How does a small helical protein grip a surface where charged side chains are interspersed with nonpolar ones? The site on this target, the Coil containing protein from unclassified Zobellviridae, mixes acids and arginines with leucine and proline across helices and loops. A binder that covers it must give the polar groups something in return for the water they lose.

Target sequence: MASPRYSKAKGREFQNQVRDAVRAHLGRSIREDDVTTAVMGESGVDIKLSPHARDLFPFSLECKRVERLSLFEAYQQSCDNHYENTIPAVVWRRNNKKTLICMSLDDFLEYIKELR

Starting minibinder, 90 residues: SEAEEVAREGEELIREASEIRIEVRARYRRSTSSEELREEARRELYAAAELIILLAELVYDGAPPEAVKRVMKALRRGVRVLRKLRRRLR

Predicted structure:
């Protein structure tokens, strides 16, 4: 079993990786302070978004860096923390696997259909 | 300086425009309004997004105040239209 300090460090590292991926996706239209990670002990979303960033990337992300995931519990956390008018989603990473994103099917279909 | 003041005004407008776009998009998704009003909302949401992206790139790249002001003027018109659509979309 990994130590609490090791698991906590991996979680923060993954949050920073997700932050960096979102920043890279949004490119020149944003600055670094538009997309940040939550500070230690801060409640709310794992990836903090300015109004400008939320408009371009309307997702409230719960980041999980674990080998086994309680998916619906993590999804509920994303719902509990999400910004109004954003899509709650879970971003999950395991060792040596692609990073996955999970959201409700209805939210995904609505996002794809109406405003892409 | 004028450049710094215009940049701060540009950032404020970006925030305002982003917020109204978020609200109008949410109402559009739930709207039972006519197809004509829905199509107008889609067009105006898209146009505003393009102007927000352009304005952000100009402001963050330190573009001349004149260029920033021209895009701000266009975006302000878009914001007024979006605020009207917010009320009309039910």
């Amino acid at each position: 079993m990994a130590s609490p300090r090791y698991s906590k460090a991996k979680g923060r590292e993954f949050q920073n990786q997700v932050r960096d991926a979102v920043r890279a996706h949004l490119g020149r239209s944003i600055r670094e302070d538009d997309v940040t990670t939550a500070v230690m002990g801060e409640s709310g979303v794992d990836i903090k978004l300015s109004p400008h960033a939320r408009d371009l990337f309307p997702f409230s992300l719960e980041c999980k860096r674990v080998e086994r995931l309680s998916l619906f519990e993590a999804y509920q956390q994303s719902c509990d923390n999400h910004y109004e008018n954003t899509i709650p989603a879970v971003v999950w990473r395991r060792n040596n696997k692609k990073t996955l994103i999970c959201m409700s099917l209805d939210d995904f279909l609505e996002y794809i259909k109406e405003l892409r | 300086s004028e450049a710094e003041e215009v940049a701060r005004e540009g950032e404020e407008l970006i925030r305002e425009a982003s917020e109204i776009r978020i609200e109008v998009r949410a109402r559009y998704r739930r709207s039972t309004s006519s197809e004509e009003l829905r199509e107008e909302a889609r067009r105006e949401l898209y146009a505003a997004a393009e102007l927000i992206i352009l304005l952000a790139e100009l402001v963050y790249d330190g573009a001349p105040p004149e260029a920033v002001k021209r895009v701000m003027k266009a975006l302000r018109r878009g914001v007024r239209v979006l605020r009207k659509l917010r009320r009309r979309l039910r």

All structures and outcomes here are computed predictions, not measurements.

The binder's first helix initially runs past the target's Pro51, His52 and Asp55 toward its Glu110 and Glu114. The second helix meets the target's Leu56 and its loop from Arg28 to Arg31. Every edit is to the binder, and each variant is built from, and compared with, the best design so far, called the incumbent.

What happens on changing glutamate 19 to histidine, glutamate 57 to threonine and aspartate 61 to alanine?

Result: Predicted affinity is far lower. In the incumbent, Glu19 touches target Pro51, Glu57 lies against target Arg28, and Asp61 forms a salt bridge with that arginine. The variant cannot be placed reliably on the target. Stripping the acids from around a positive charge is a plausible cause, although no edit is isolated.

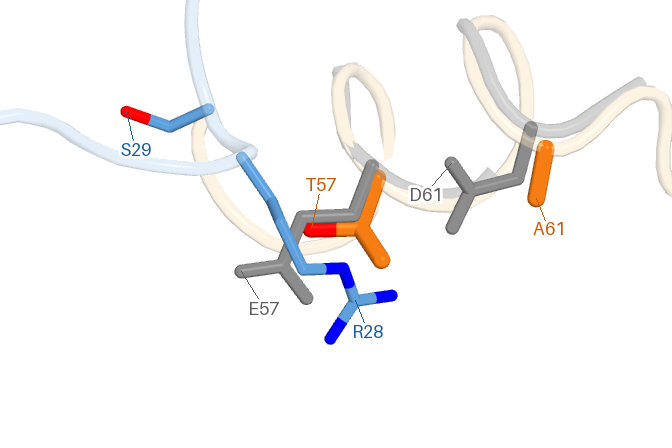
Glutamate 57 to threonine and aspartate 61 to alanine, overlaid on the incumbent's pose near target Arg28 and Ser29, with old side chains gray, new ones orange and target residues blue. In every panel, a dashed line is a polar contact in that particular model; only those that persist from model to model count as bonds in the text.

What about isoleucine 14 to valine, glutamate 19 to lysine and arginine 29 to glycine?

Result: These edits are expected to hurt greatly. The original residues touch target His52, Pro51 and Glu110, respectively, and the variant's position is uncertain. Valine shortens a nonpolar side chain, lysine reverses a charge and glycine tends to loosen helices, so any could contribute.

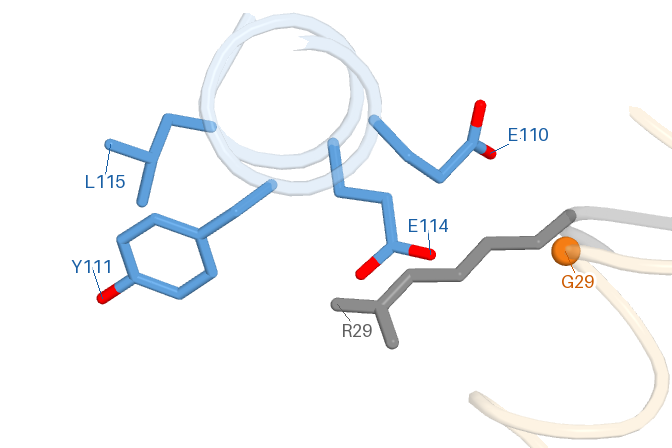
Arginine 29 to glycine, near target Glu110 and Glu114.

How does the binder fare with isoleucine 22 to arginine, alanine 56 to glycine and tyrosine 60 to arginine?

Result: The set is predicted to destabilize the complex severely. Binder Ile22 rests against target Arg54, Asp55 and Asn85, while binder Ala56 and Tyr60 together cover the target loop from Ser29 to Arg31. No dependable arrangement emerges afterward. One possible liability is a new positive charge beside target Arg31.

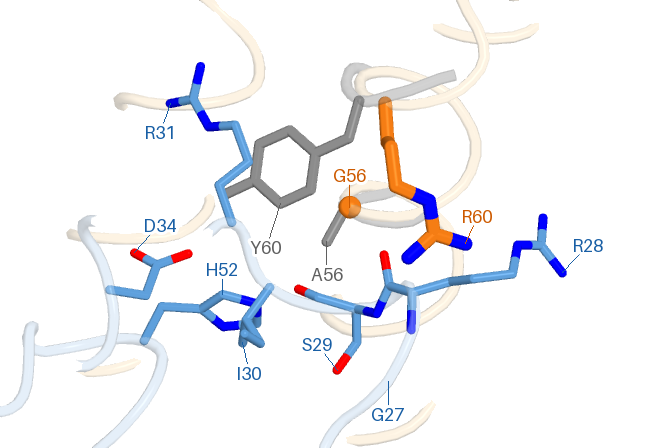
Tyrosine 60 to arginine and alanine 56 to glycine, overlaid on the incumbent's pose beside target Ser29, Ile30 and Arg31.

What follows from serine 18 to histidine, arginine 21 to lysine and tyrosine 60 to glutamate?

Result: Predicted affinity is much lower, and the new contacts are unclear. Binder Ser18 and Arg21 both meet target Asp55 in the incumbent, the arginine through a salt bridge. The variant alters that cluster and removes the ring over the target loop, so the blame cannot be apportioned.

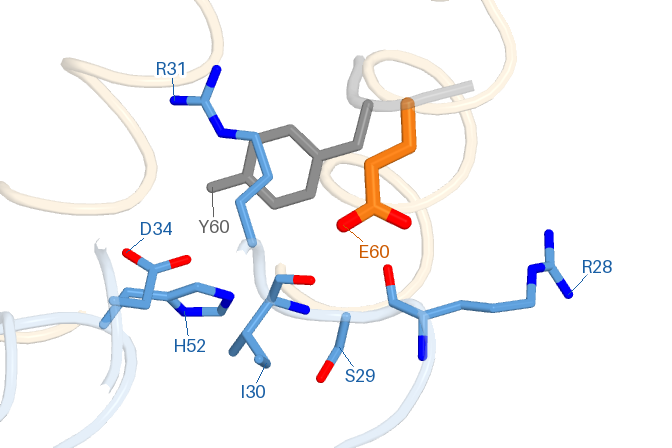
Tyrosine 60 to glutamate, superimposed on the incumbent's pose near target Ser29, Ile30 and Arg31.

What does isoleucine 22 to glutamine do alone?

Result: It is predicted to diminish binding. The isoleucine contacts target Arg54, Asp55 and Asn85, whereas the glutamine variant has no trustworthy placement. In this incumbent, at least, nonpolar contact here seems to help seat the helix.

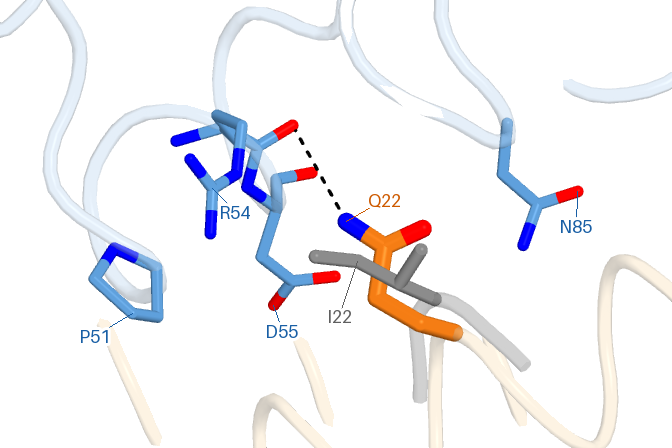
Isoleucine 22 to glutamine, with target Pro51, Arg54, Asp55 and Asn85.

And serine 18 to arginine?

Result: This is expected to hurt badly. The serine sits against target Asp55, which might suggest an opening for a salt bridge, yet the arginine variant finds no convincing fit. The space is probably too tight for a long side chain, whatever its charge.

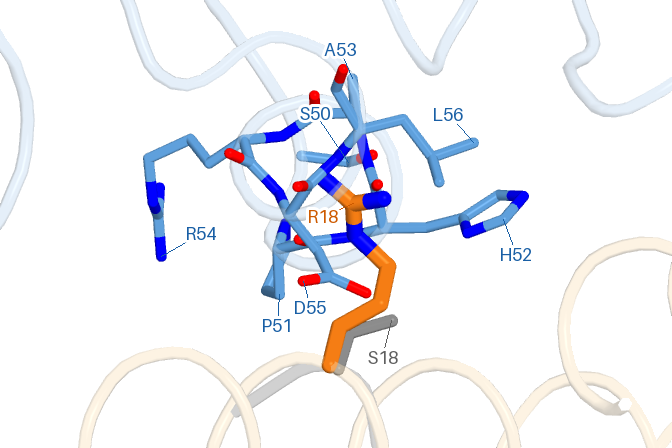
Serine 18 to arginine, overlaid on the incumbent's pose among target Pro51, His52 and Asp55.

How does arginine 21 to lysine compare on its own?

Result: Predicted affinity is far lower. Binder Arg21 lies along target Asp55 and pairs with its charge, but with lysine the binding geometry is unresolved. Since the charge is preserved, the likely requirement is arginine's reach or its flat guanidinium group, which donates hydrogen bonds in several directions.

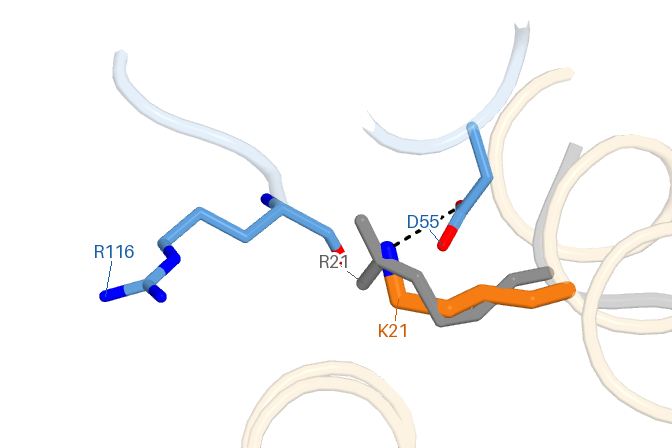
Arginine 21 to lysine, with target Asp55 and Arg116.

What comes of isoleucine 14 to serine, serine 18 to methionine and arginine 21 to tyrosine?

Result: Together they are predicted to diminish binding sharply, leaving no reliable complex to inspect. Binder Ile14 originally leans on target His52, and the other two on target Asp55. Lost nonpolar contact, crowding and a missing salt bridge are all possible reasons.

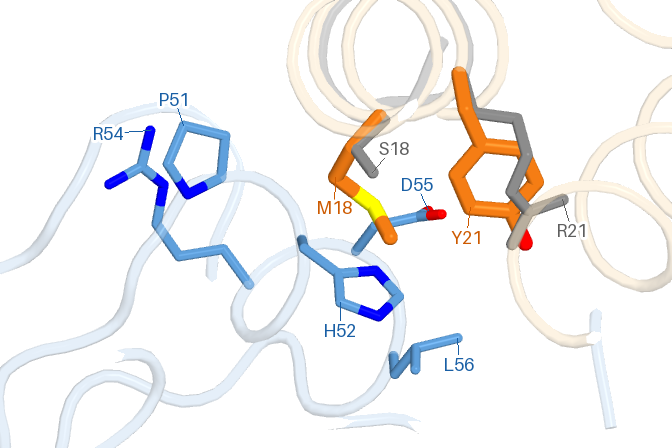
Serine 18 to methionine and arginine 21 to tyrosine, overlaid on the incumbent's pose near target His52 and Asp55.

What is the effect of alanine 49 to arginine?

Result: It is predicted to boost binding greatly, and this variant becomes the incumbent. The alanine, on the second helix, has no lasting contact with the target, while the arginine reaches target Leu56. Arginine's hydrocarbon stem can lie against a leucine, so the gain may come from filling unused space. It comes despite binder Arg29 easing away from target Glu110.

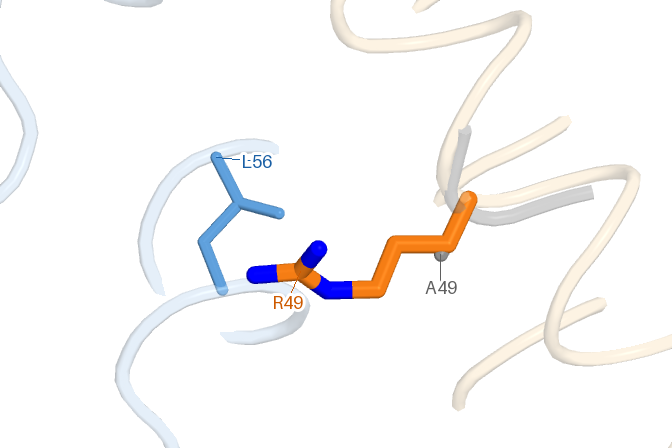
Alanine 49 to arginine, beside target Leu56.

With Arg49 in place, what does glutamate 66 to serine do?

Result: Predicted affinity is about the same, and the incumbent stays. This position is on the binder's third helix, where neither side chain steadily engages the target.

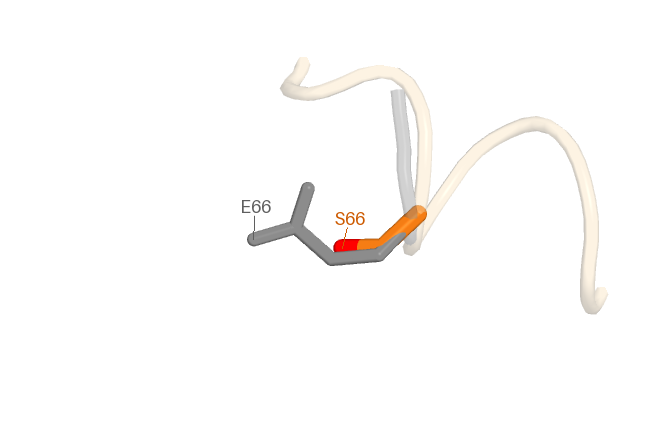
Glutamate 66 to serine, with no target residue close enough to draw.

How about isoleucine 52 to valine?

Result: Predicted binding is essentially unchanged, so the edit is not kept. Both side chains graze target His52 and Asp55, and valine also brushes target Leu56. Elsewhere, binder Arg25 and Arg29 gain contacts with target Glu114, and binder Tyr28 gains a hydrogen bond to target Glu110. Binder Glu19, Ile22 and Arg49 lose close contact with target Pro51, Arg54 and Leu56, respectively, so gains and losses may cancel.

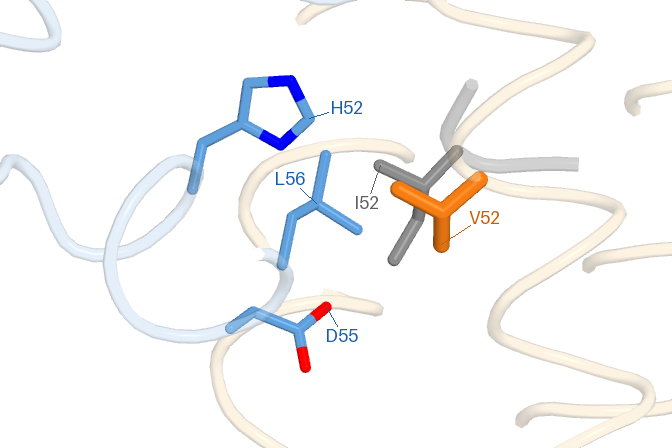
Isoleucine 52 to valine, with target His52, Asp55 and Leu56.

What happens with leucine 37 to valine?

Result: It is expected neither to help nor to hurt, and is set aside. Neither residue holds a contact with the target. Binder Arg29 gains a salt bridge to target Glu110 and binder Leu45 meets target Leu115, a reminder that extra contacts need not raise predicted affinity.

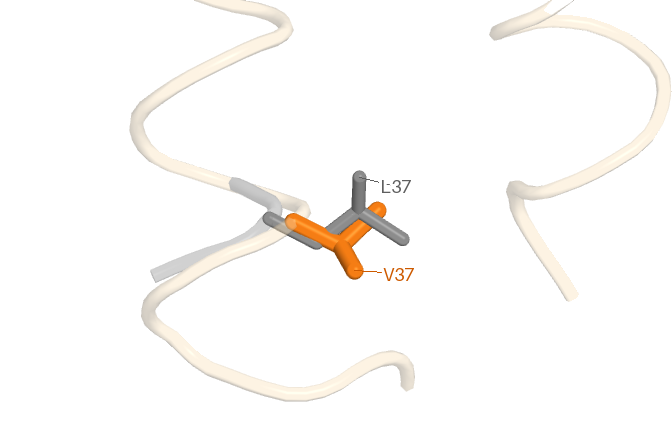
Leucine 37 to valine, with no target residue within drawing range.

How does the complex respond to arginine 15 to glutamate?

Result: The edit is predicted to destabilize it severely, and the binder's placement becomes uncertain. In the incumbent, Arg15 only skims target Pro51, so the contacts do not explain the loss. Reversing a charge on an already glutamate-rich stretch of helix may play a part.

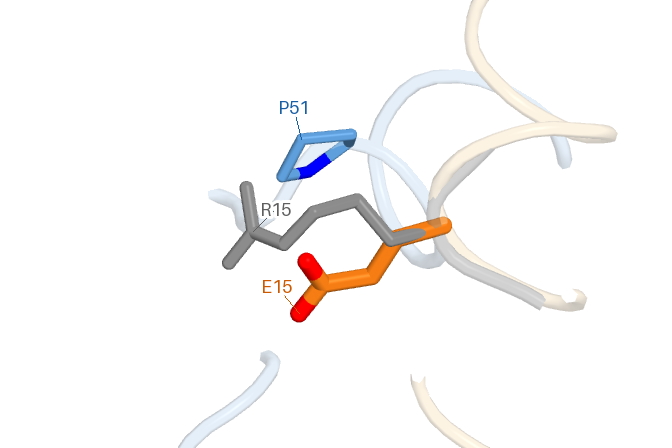
Arginine 15 to glutamate, superimposed on the incumbent's pose beside target Pro51.

What about serine 18 to phenylalanine, alanine 26 to valine and isoleucine 53 to tyrosine?

Result: Predicted affinity is much lower, with no credible bound arrangement. Binder Ser18 nestles against target Pro51 and Asp55, binder Ala26 against target Asn85, and binder Ile53 against target Leu56. Each edit adds bulk where the surfaces already meet, which suggests crowding without showing where.

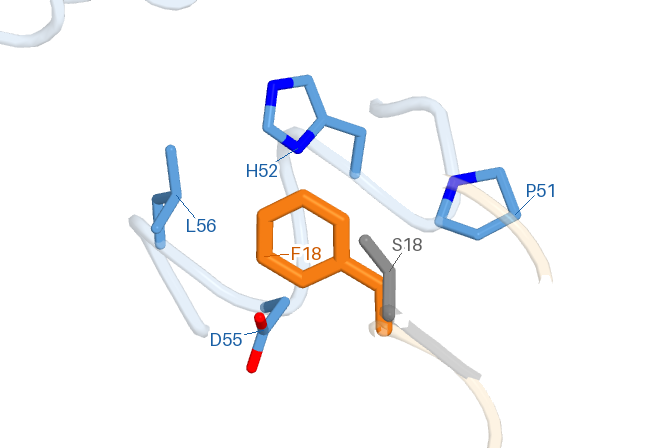
Serine 18 to phenylalanine, overlaid on the incumbent's pose near target Pro51 and Asp55.

What does arginine 29 to lysine do?

Result: Predicted affinity holds roughly level, and the arginine stays. Where arginine lightly touches target Glu110, lysine forms a salt bridge with target Glu114. Binder Arg25 meanwhile loses its hydrogen bond to the backbone of target Asp55. Unlike position 21, this position appears to accept either base, perhaps because alternative acids lie within reach.

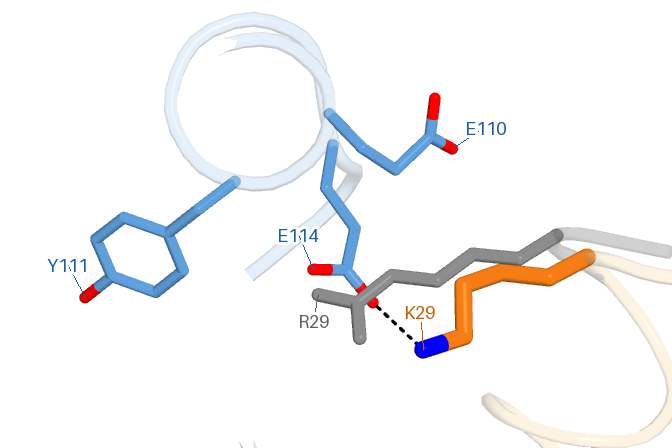
Arginine 29 to lysine, with target Glu110, Tyr111 and Glu114.

What follows from combining isoleucine 22 to glutamine, isoleucine 52 to valine and arginine 76 to lysine?

Result: The combination is predicted to stabilize the complex, and all three edits pass into the new incumbent. Binder Ile22 touches target Pro51, Arg54 and Asp55, of which glutamine retains only Asp55. Binder Val52 grazes target His52, Asp55 and now Leu56, while position 76 makes no steady contact before or after.

Nearby, binder Ser18 gains a hydrogen bond to target Asp55, and binder Arg21 gains one to its backbone. Binder Arg25 gives up its bonds to that aspartate and settles against target Pro58, and binder Glu19 leaves target Pro51. This rearrangement may underlie the gain, but no single edit can be credited. Glutamine alone is expected to hurt in the starting design and valine alone to change little, so context seems to matter.

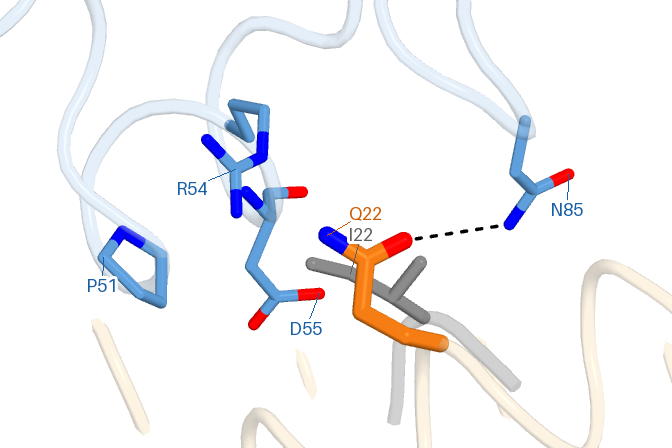
Isoleucine 22 to glutamine, among target Pro51, Arg54, Asp55 and Asn85.

How does this incumbent fare with tyrosine 60 to glutamine?

Result: Predicted affinity is far lower. The tyrosine covers target Ser29, Ile30 and Arg31, while glutamine makes only glancing contact with target Arg28, Ile30 and Arg31. Farther away, the hydrogen bond from binder Ser18 disappears, as do the contacts of binder Gln22 with target Asp55 and binder Arg25 with target Pro58. The broad ring probably helps hold the whole binder in register.

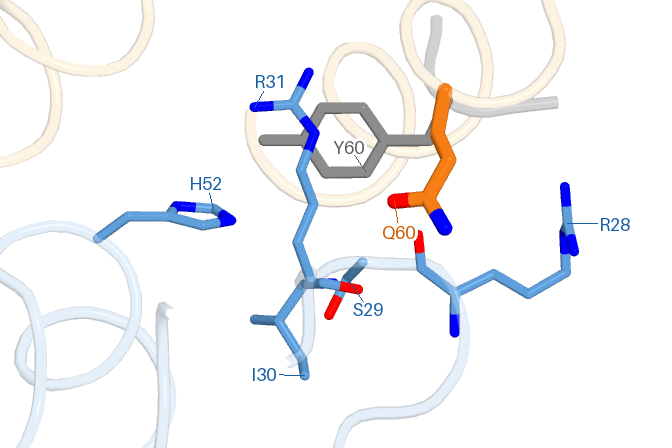
Tyrosine 60 to glutamine, beside target Arg28, Ser29, Ile30 and Arg31.

What comes of arginine 25 to alanine, tyrosine 46 to isoleucine and aspartate 61 to tryptophan?

Result: They are predicted to diminish binding greatly. Binder Arg25 touches target Pro58, bonds to the backbone of target Asn85 and pairs with target Glu114, whereas alanine scarcely reaches that glutamate. At binder position 46, firm contact with target Leu115 becomes faint. Binder Trp61 lies against target Arg28 and bonds to its backbone, but the salt bridge is gone. Binder Ser18, Arg21 and Tyr28 also lose hydrogen bonds, and new contacts elsewhere apparently cannot compensate. Which edit costs most is unknown.

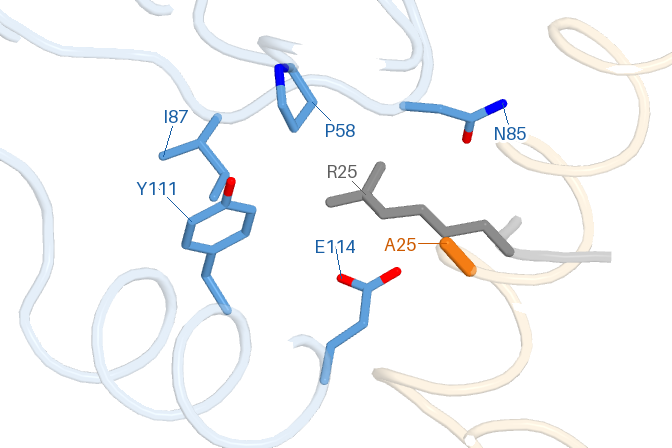
Arginine 25 to alanine, with target Pro58, Asn85 and Glu114.

The best design overall carries alanine 49 to arginine, isoleucine 22 to glutamine, isoleucine 52 to valine and arginine 76 to lysine. Its predicted affinity is far higher than the starting design's, and its interface is modelled with confidence.

Final sequence: SEAEEVAREGEELIREASEIRQEVRARYRRSTSSEELREEARRELYAARELVILLAELVYDGAPPEAVKRVMKALKRGVRVLRKLRRRLR

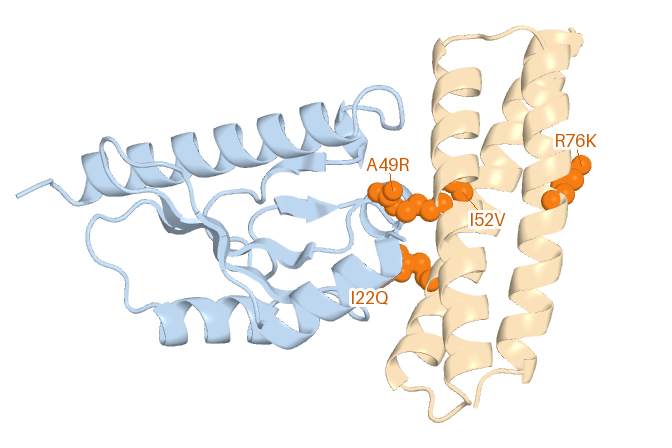
The final complex, with the target pale blue, the binder pale orange and side chains that differ from the start as orange spheres.

For this target, the predictions favor a binder that meets target Asp55 with a small residue at position 18 and arginine at 21, reaches target Leu56 with arginine at 49, and covers the target loop from Ser29 to Arg31 with tyrosine at 60. Single edits support each of these choices. Evidence is less direct for keeping binder Arg25 near target Glu114, binder Tyr46 on target Leu115, the binder's isoleucines at 14 and 53, and its acids at 57 and 61 beside target Arg28, since these change only in groups.

The predictions tolerate either arginine or lysine at binder position 29, and favor glutamine at 22 only in the company of the other retained edits. They argue against bulk at 18, lysine at 21, glutamate at 15 and loss of the aromatic ring at 60.